The starting design was an 84-residue minibinder modelled against a YCII-related domain-containing protein from Harpellales, or possibly one domain of that protein.

Target sequence: MIQQNPKYFYFIIHESTDPIHVARKPSVVDEHVAYLKTIKAESYLQSAAVIKNKDGDYIGAILLCRADSEHHAKSLIENDPFVKDGIWDINTLKVHEVLIMHI

Starting binder sequence: MDQEVARTIAEFTYNDNKDYIKDKKDIKKLKKMLDRPLTIEDLKFLLKIAKKVKKRLKNKKGIKINDIKYANRVVIKLLKKLIQ

Predicted structure:
């Protein structure tokens, strides 16, 4: 039986600037955080960082995920409440498979 | 007036700003607004609340607080346009 090595993917995604989405974001945060905790407990989410603009506003995220494939990794991001509710603009999503260096 | 946008702002104000509102009469008024179409006077009231909360949160920190601060800045601009 052959077991594949884990693959890692960096995702960069930006928040929608639509005022309606900006106004809705605070009501979705708890569900979003709960989702991130779930996929962290499942060893998919490895790291999460918030992108800030010059005014200190949170305008996006950078995520490191362990997944079986790019398709699997994308589905993890697409199932996030922030994507489902339009808080994250899926059209800004960038995905890169990465090799983690342990220096 | 775009009722979907106005209702989104009212829902934000009730659900996320209300913890920073001192006057309980204002909270009661907000709750009642969610059940009916909104008027220009309601938008002026929402603008007043958003400005008060923005001032109150000016020096407060936190991940969710930062989101509320940003939302209040955007909501204030949008309300001013809707009232004109």
């Amino acid at each position: 039986m052959i077991q594949q090595n884990p693959k890692y993917f960096y995702f960069i995604i930006h928040e929608s600037t639509d005022p309606i989405h900006v106004a809705r974001k605070p009501s979705v945060v708890d569900e979003h955080v709960a989702y991130l905790k779930t996929i962290k407990a499942e060893s998919y989410l490895q790291s999460a960082a918030v992108i800030k603009n010059k005014d200190g506003d949170y305008i996006g995220a950078i995520l490191l995920c362990r997944a079986d494939s790019e398709h699997h990794a994308k589905s993890l991001i697409e199932n996030d409440p922030f994507v489902k509710d339009g808080i994250w603009d899926i059209n800004t999503l960038k995905v890169h498979e990465v090799l983690i260096m342990h220096i | 007036m775009d009722q979907e946008v106005a209702r989104t702002i009212a829902e934000f104000t009730y659900n996320d700003n209300k913890d920073y509102i001192k006057d309980k009469k204002d909270i009661k008024k907000l709750k009642k607004m969610l059940d009916r179409p909104l008027t220009i006077e309601d938008l002026k009231f929402l603008l007043k609340i958003a400005k008060k909360v923005k001032k109150r949160l000016k020096n407060k920190k936190g991940i969710k607080i930062n989101d509320i601060k940003y939302a209040n800045r955007v909501v204030i601009k949008l309300l001013k346009k809707l009232i004109q």

The binder sat on the target with its first and fourth helices. Helix 1 lay against the target's Ile20, Ala23 and Pro26. Helix 4 ran from the target's Tyr58 across Pro26 and Val22 to Pro19, forming salt bridges to its Lys25, Asp30 and Asp57. All structures and binding effects here were computed, and none was measured. Each design was built on, and compared with, the best one so far, the incumbent.

## Design 1: I63Y

The binder's Ile63, in helix 4, rested against the target's Tyr58. Taken alone, the I63Y variant was predicted to bind more tightly than the starting design, and it became the incumbent. The tyrosine kept that contact and also reached the target's Val29 and Val33, so the larger ring probably covered hydrophobic surface that isoleucine could not.

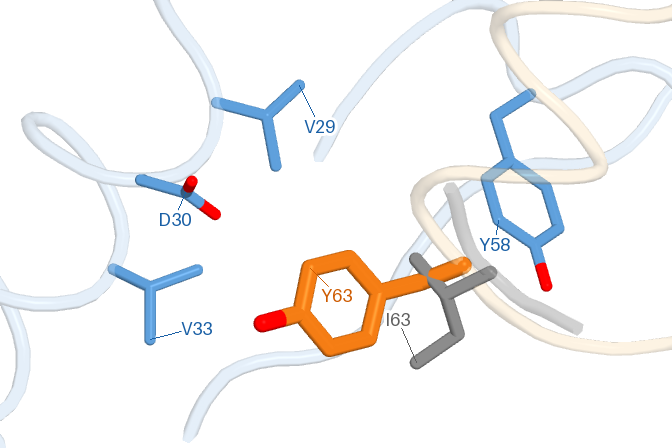
I63Y near the target's Val29, Asp30, Val33 and Tyr58, with the old side chain gray, the new one orange and target residues blue. Only one of the repeated predictions is pictured each time, with dashes for its possible hydrogen bonds; a bond that most other predictions lack is treated as absent in the text.

## Design 2: D67Y/A71D

In the binder's helix 4, Asp67 formed a salt bridge with the target's Lys25, and Ala71 touched the target's Val22. The predicted outcome of D67Y/A71D was a large loss of binding, and the pair was dropped. No reliable placement emerged for this binder. Trading a salt bridge for a bulky ring could have hurt, as could putting a charge against valine, but the two effects could not be separated.

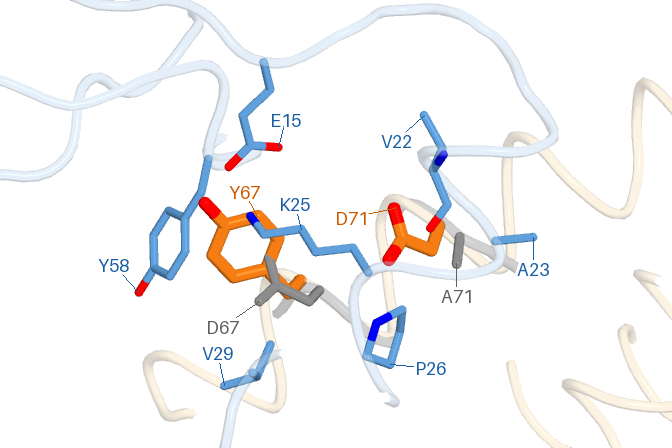
D67Y/A71D laid onto the earlier design's pose, with target residues including Val22, Lys25 and Pro26.

## Design 3: N66Q

The binder's Asn66, in helix 4, hydrogen-bonded to the backbone of the target's Gly56 and leaned on its Tyr58. The N66Q variant was modelled as about as good a binder as the incumbent, and was not kept. Glutamine made the same contacts, suggesting that this target loop accepted an amide of either length.

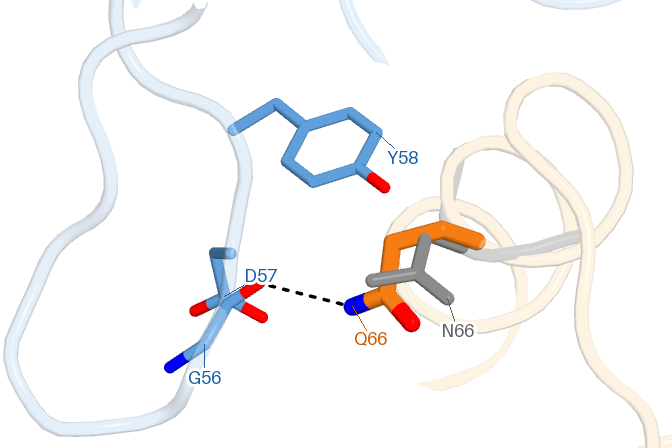
N66Q beside the target's Gly56, Asp57 and Tyr58.

## Design 4: L78K

Leu78, late in the binder's helix 4, only grazed the target's Pro19. Here's what L78K did in the model: it left affinity essentially unchanged, so leucine stayed. The lysine lay against that proline, and the binder's Glu4 picked up the target's Ile20. At this edge, lysine's hydrocarbon stem could presumably stand in for leucine while its charge remained in water.

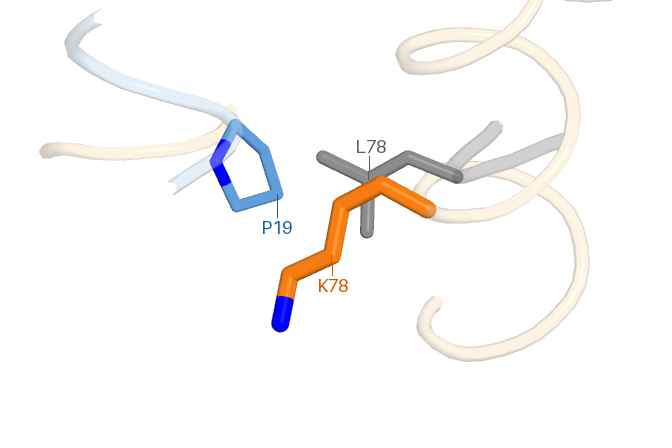
L78K next to the target's Pro19.

## Design 5: A71L/R73Q

The binder's Ala71 touched the target's Val22, while Arg73, also in helix 4, paired with the target's Asp57. Versus the incumbent, the A71L/R73Q variant was predicted to be much the weaker binder, and it was discarded. The model could not settle on a bound arrangement. Leucine may have crowded the interface and neutral glutamine could not form a salt bridge, though neither mutation could be blamed individually.

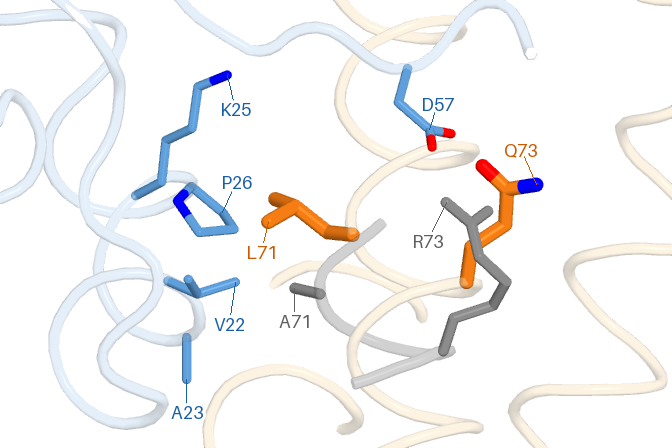
A71L/R73Q with the target's Val22, Ala23, Lys25, Pro26 and Asp57.

## Design 6: A71F

This design changed only the binder's Ala71, the neighbor of the target's Val22. A71F, when placed in the incumbent, shifted predicted binding unfavorably and was rejected. The ring reached the target's Lys25, Pro26 and Val29, but the binder moved. Helix 1 found new contacts while losing old ones with the target's Ile20, Ala23 and Pro26. The original fit apparently lacked room for a large side chain here, which would also be consistent with Designs 2 and 5.

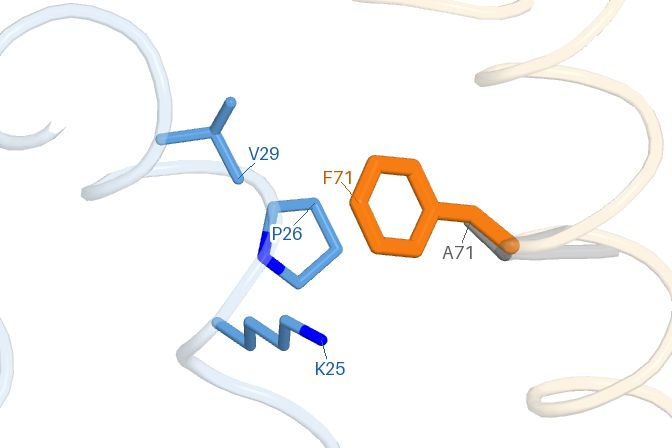
A71F with the target's Lys25, Pro26 and Val29, the old binder laid onto the new pose.

## Design 7: V5L/Y70R

The binder's Val5, in helix 1, touched the target's Ile20, and Tyr70, in helix 4, lay against the target's Val22 and Asp57. Taken together, V5L/Y70R gave a variant expected to bind about as tightly as the incumbent, which stayed in place.

Leu5 hardly reached the target's Ile20. Arg70 kept the tyrosine's contacts, adding a salt bridge to the target's Glu15 and a hydrogen bond to its Tyr58 backbone. The binder's Leu78 settled against the target's Pro19, while the binder's Phe12 and Ala71 lost the target's Ala23 and Val22, respectively. Gains and losses may have cancelled.

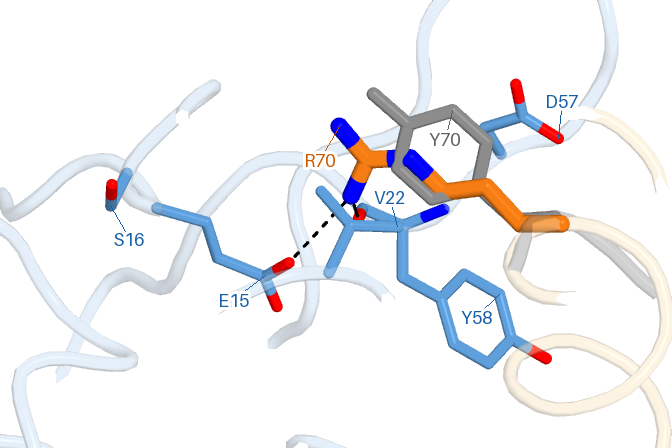
Y70R among the target's Glu15, Ser16, Val22, Asp57 and Tyr58.

## Design 8: Y63V

The binder's Tyr63 spanned the target's Val29, Val33 and Tyr58. The computed outcome of Y63V was a loss of binding, so tyrosine was retained. Valine reached only the target's Tyr58, to which the binder's Asn66 also gained a hydrogen bond. Like the original isoleucine, valine seemed too short to cover the rest of the patch.

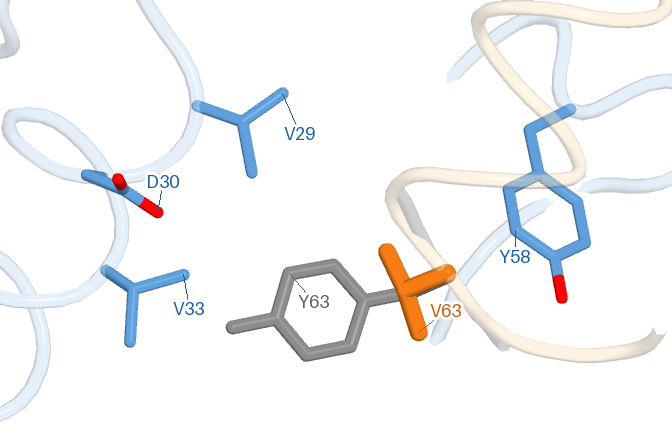
Y63V near the target's Val29, Asp30, Val33 and Tyr58.

## Design 9: G62V/V74T

The binder's Gly62, in a loop, had no lasting target contact, while Val74, in helix 4, sat against the target's Pro19 and Val22. The G62V/V74T variant was modelled as a worse binder than the incumbent and was set aside.

Val62 stayed clear of the target, Thr74 kept valine's partners, and the binder's Asn66 gained a hydrogen bond to the target's Tyr58. The contacts thus did not explain the loss. A hydroxyl on a nonpolar patch, or strain in a loop deprived of glycine, might have contributed.

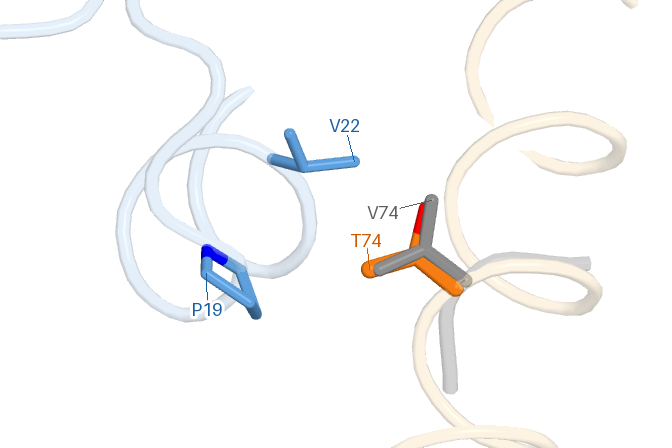
V74T against the target's Pro19 and Val22.

## Design 10: Y70R

The binder's Tyr70, lying against the target's Val22 and Asp57, was now mutated alone. Here's what Y70R did: it raised predicted affinity, making this design the incumbent.

Arginine again kept those contacts, bridged to the target's Glu15 and hydrogen-bonded to its Tyr58 backbone, with the same shifts elsewhere as in Design 7. A long, positive side chain probably suited this acidic corner, its stem covering the valine and its tip reaching the polar partners. The comparison suggested that V5L had offset the benefit earlier.

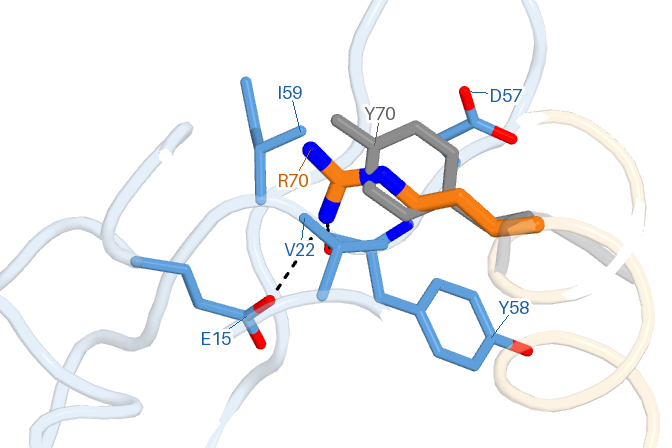
Y70R among the target's Glu15, Val22, Asp57, Tyr58 and Ile59.

## Design 11: I68A/A71R

In this incumbent, the binder's helix 4 residues Ile68 and Ala71 both contacted the target's Pro26. Versus the incumbent, the I68A/A71R variant was predicted to be the weaker binder by a wide margin, and it was dropped. No dependable complex was found. Arginine fitted the pattern of larger residues faring badly at binder position 71, but removing isoleucine's packing could also have mattered.

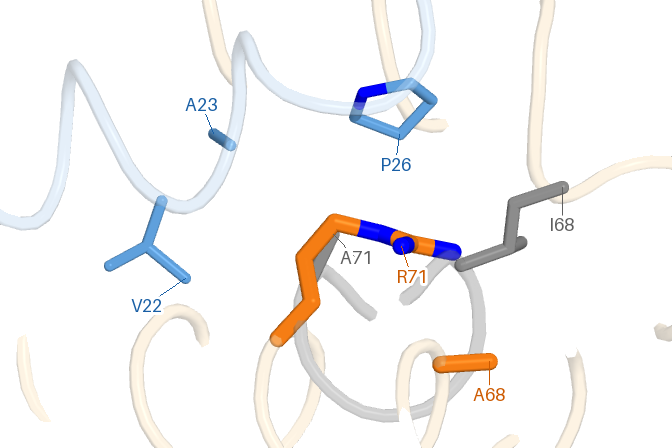
I68A/A71R with the target's Val22, Ala23 and Pro26.

## Design 12: D16N

The binder's Asp16, in helix 1, rested on the target's Pro26. D16N, when placed in the incumbent, shifted modelled binding favorably and was carried forward.

Asparagine kept the proline contact and hydrogen-bonded to the backbone of the target's Ala23. Its amide can donate to a backbone carbonyl, as charged aspartate cannot, which likely explained the gain. Helix 1 also rearranged its contacts: the binder's Phe12 exchanged the target's Pro26 for Ile20, Ala23 and Arg24, while the binder's Val5 and Thr8 left that isoleucine.

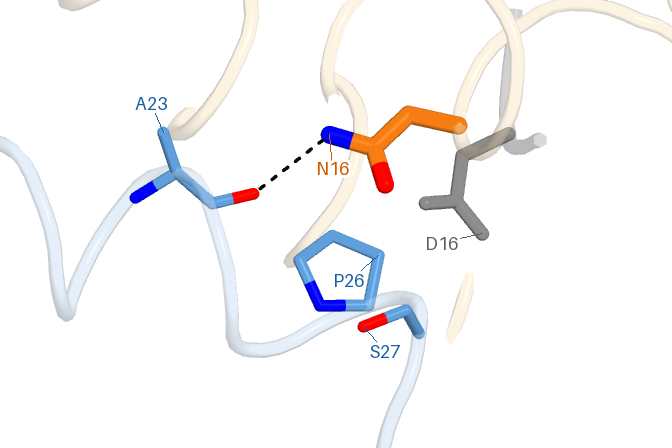
D16N beside the target's Ala23, Pro26 and Ser27.

## Design 13: N66Q

By now the binder's Asn66 only leaned on the target's Tyr58. Taken alone, N66Q gave a variant expected to bind about as tightly as the incumbent, so asparagine stayed. Glutamine kept that contact and hydrogen-bonded to the target's Gly56 backbone, and the binder's Tyr63 regained the target's Val33. As in Design 3, the amides appeared interchangeable despite these extra contacts.

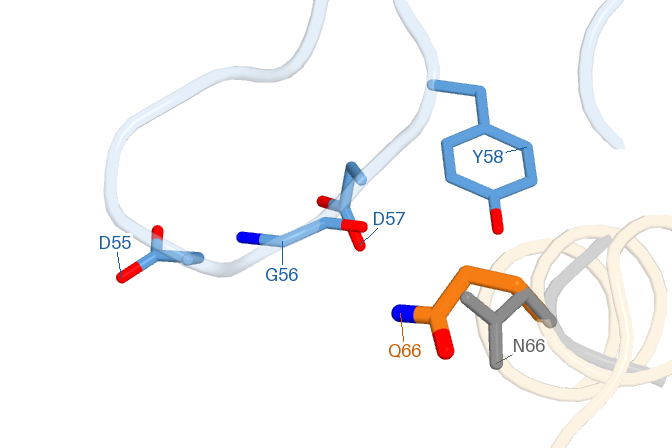
N66Q beside the target's Asp55, Gly56, Asp57 and Tyr58.

## Design 14: N16L/I68L

The binder's Asn16 hydrogen-bonded to the target's Ala23 backbone, and both it and the binder's Ile68 touched the target's Pro26. The predicted outcome of N16L/I68L was a large loss of binding, and neither mutation was kept.

Leu68 still touched the proline, but Leu16 had no persistent contact, and the target's Ile20 passed from the binder's Phe12 to Thr8. Losing the hydrogen bond was a plausible cause, although the altered shape at binder position 68 could not be excluded.

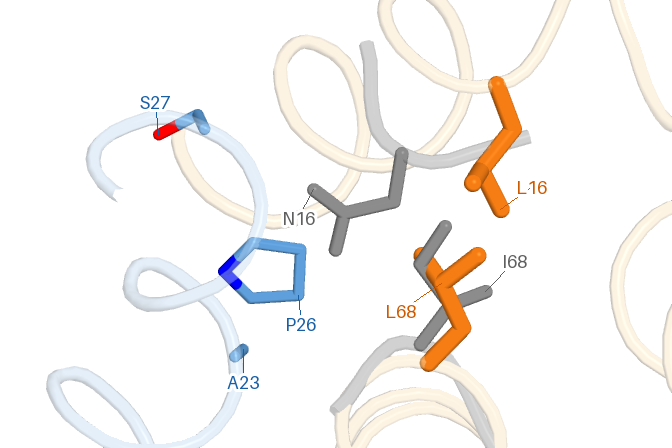
N16L/I68L with the target's Ala23, Pro26 and Ser27.

## Design 15: F12Y/D67A

The binder's Phe12, in helix 1, contacted the target's Ile20, Ala23 and Arg24, while Asp67, in helix 4, formed its salt bridge with the target's Lys25. The F12Y/D67A variant was modelled as a better binder than the incumbent and replaced it.

Tyr12 kept the target's Ala23 and Arg24 but left Ile20. Ala67 gave up the salt bridge and nestled against the target's Lys25 and Pro26. The binder's Tyr63 added the target's His32 and Val33, and the binder's Asn66 hydrogen-bonded to the target's Tyr58 backbone. Alanine may have let helix 4 seat more snugly, but neither mutation was tested alone.

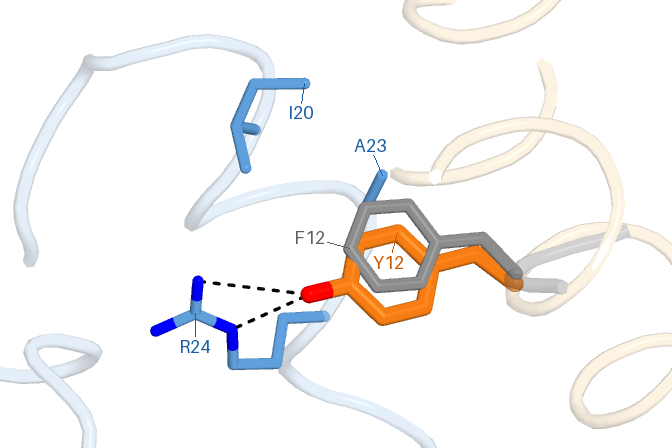
F12Y near the target's Ile20, Ala23 and Arg24.

## Design 16: V75T

The binder's Val75, in helix 4, just brushed the target's Ala23. Here's what V75T did in the model: it kept affinity about the same, and it was not adopted. Threonine made equally faint contact, so the position was probably too peripheral for this similarly sized swap to matter.

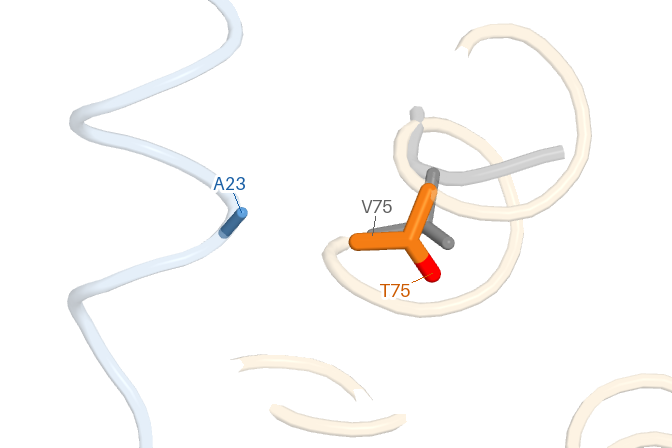
V75T near the target's Ala23.

## The final design

The best overall was Design 15, carrying F12Y/D16N/I63Y/D67A/Y70R. It had a confidently modelled interface and was predicted to bind far better than the starting design.

Final binder sequence: MDQEVARTIAEYTYNNNKDYIKDKKDIKKLKKMLDRPLTIEDLKFLLKIAKKVKKRLKNKKGYKINAIKRANRVVIKLLKKLIQ

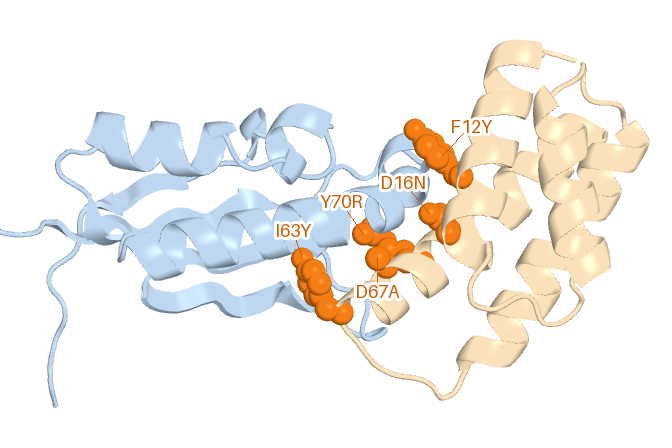
The final complex, with the target pale blue, the binder pale orange and side chains that differ from the start as orange spheres.

The predictions favored three features supported by single mutations. Binder position 63 did best with a large aromatic residue, which ended up covering the target's Val29, His32, Val33, Val50 and Tyr58. Position 70 favored arginine, reaching the target's Glu15 and Tyr58 backbone. Position 16 favored a small amide able to bond to the target's Ala23 backbone.

Around these, the preferred binder had alanines at 67 and 71 against the target's helix, and nonpolar Ile68 and Val74 on the target's Pro26 and Pro19/Val22. The binder's Tyr12 lay on the target's Ala23 and Arg24, while its Lys64 and Arg73 paired with the target's Asp30 and Asp57. The individual worth of most of these was untested, and the salt bridge to the target's Lys25 appeared dispensable. Binder positions 66, 75 and 78 tolerated the substitutions tried.

Above all, the predictions argued against enlarging binder position 71, since every design that did so fared worse, and against shrinking position 63. Less certainly, they discouraged leucine at 5 or 16 and a polar residue at 74.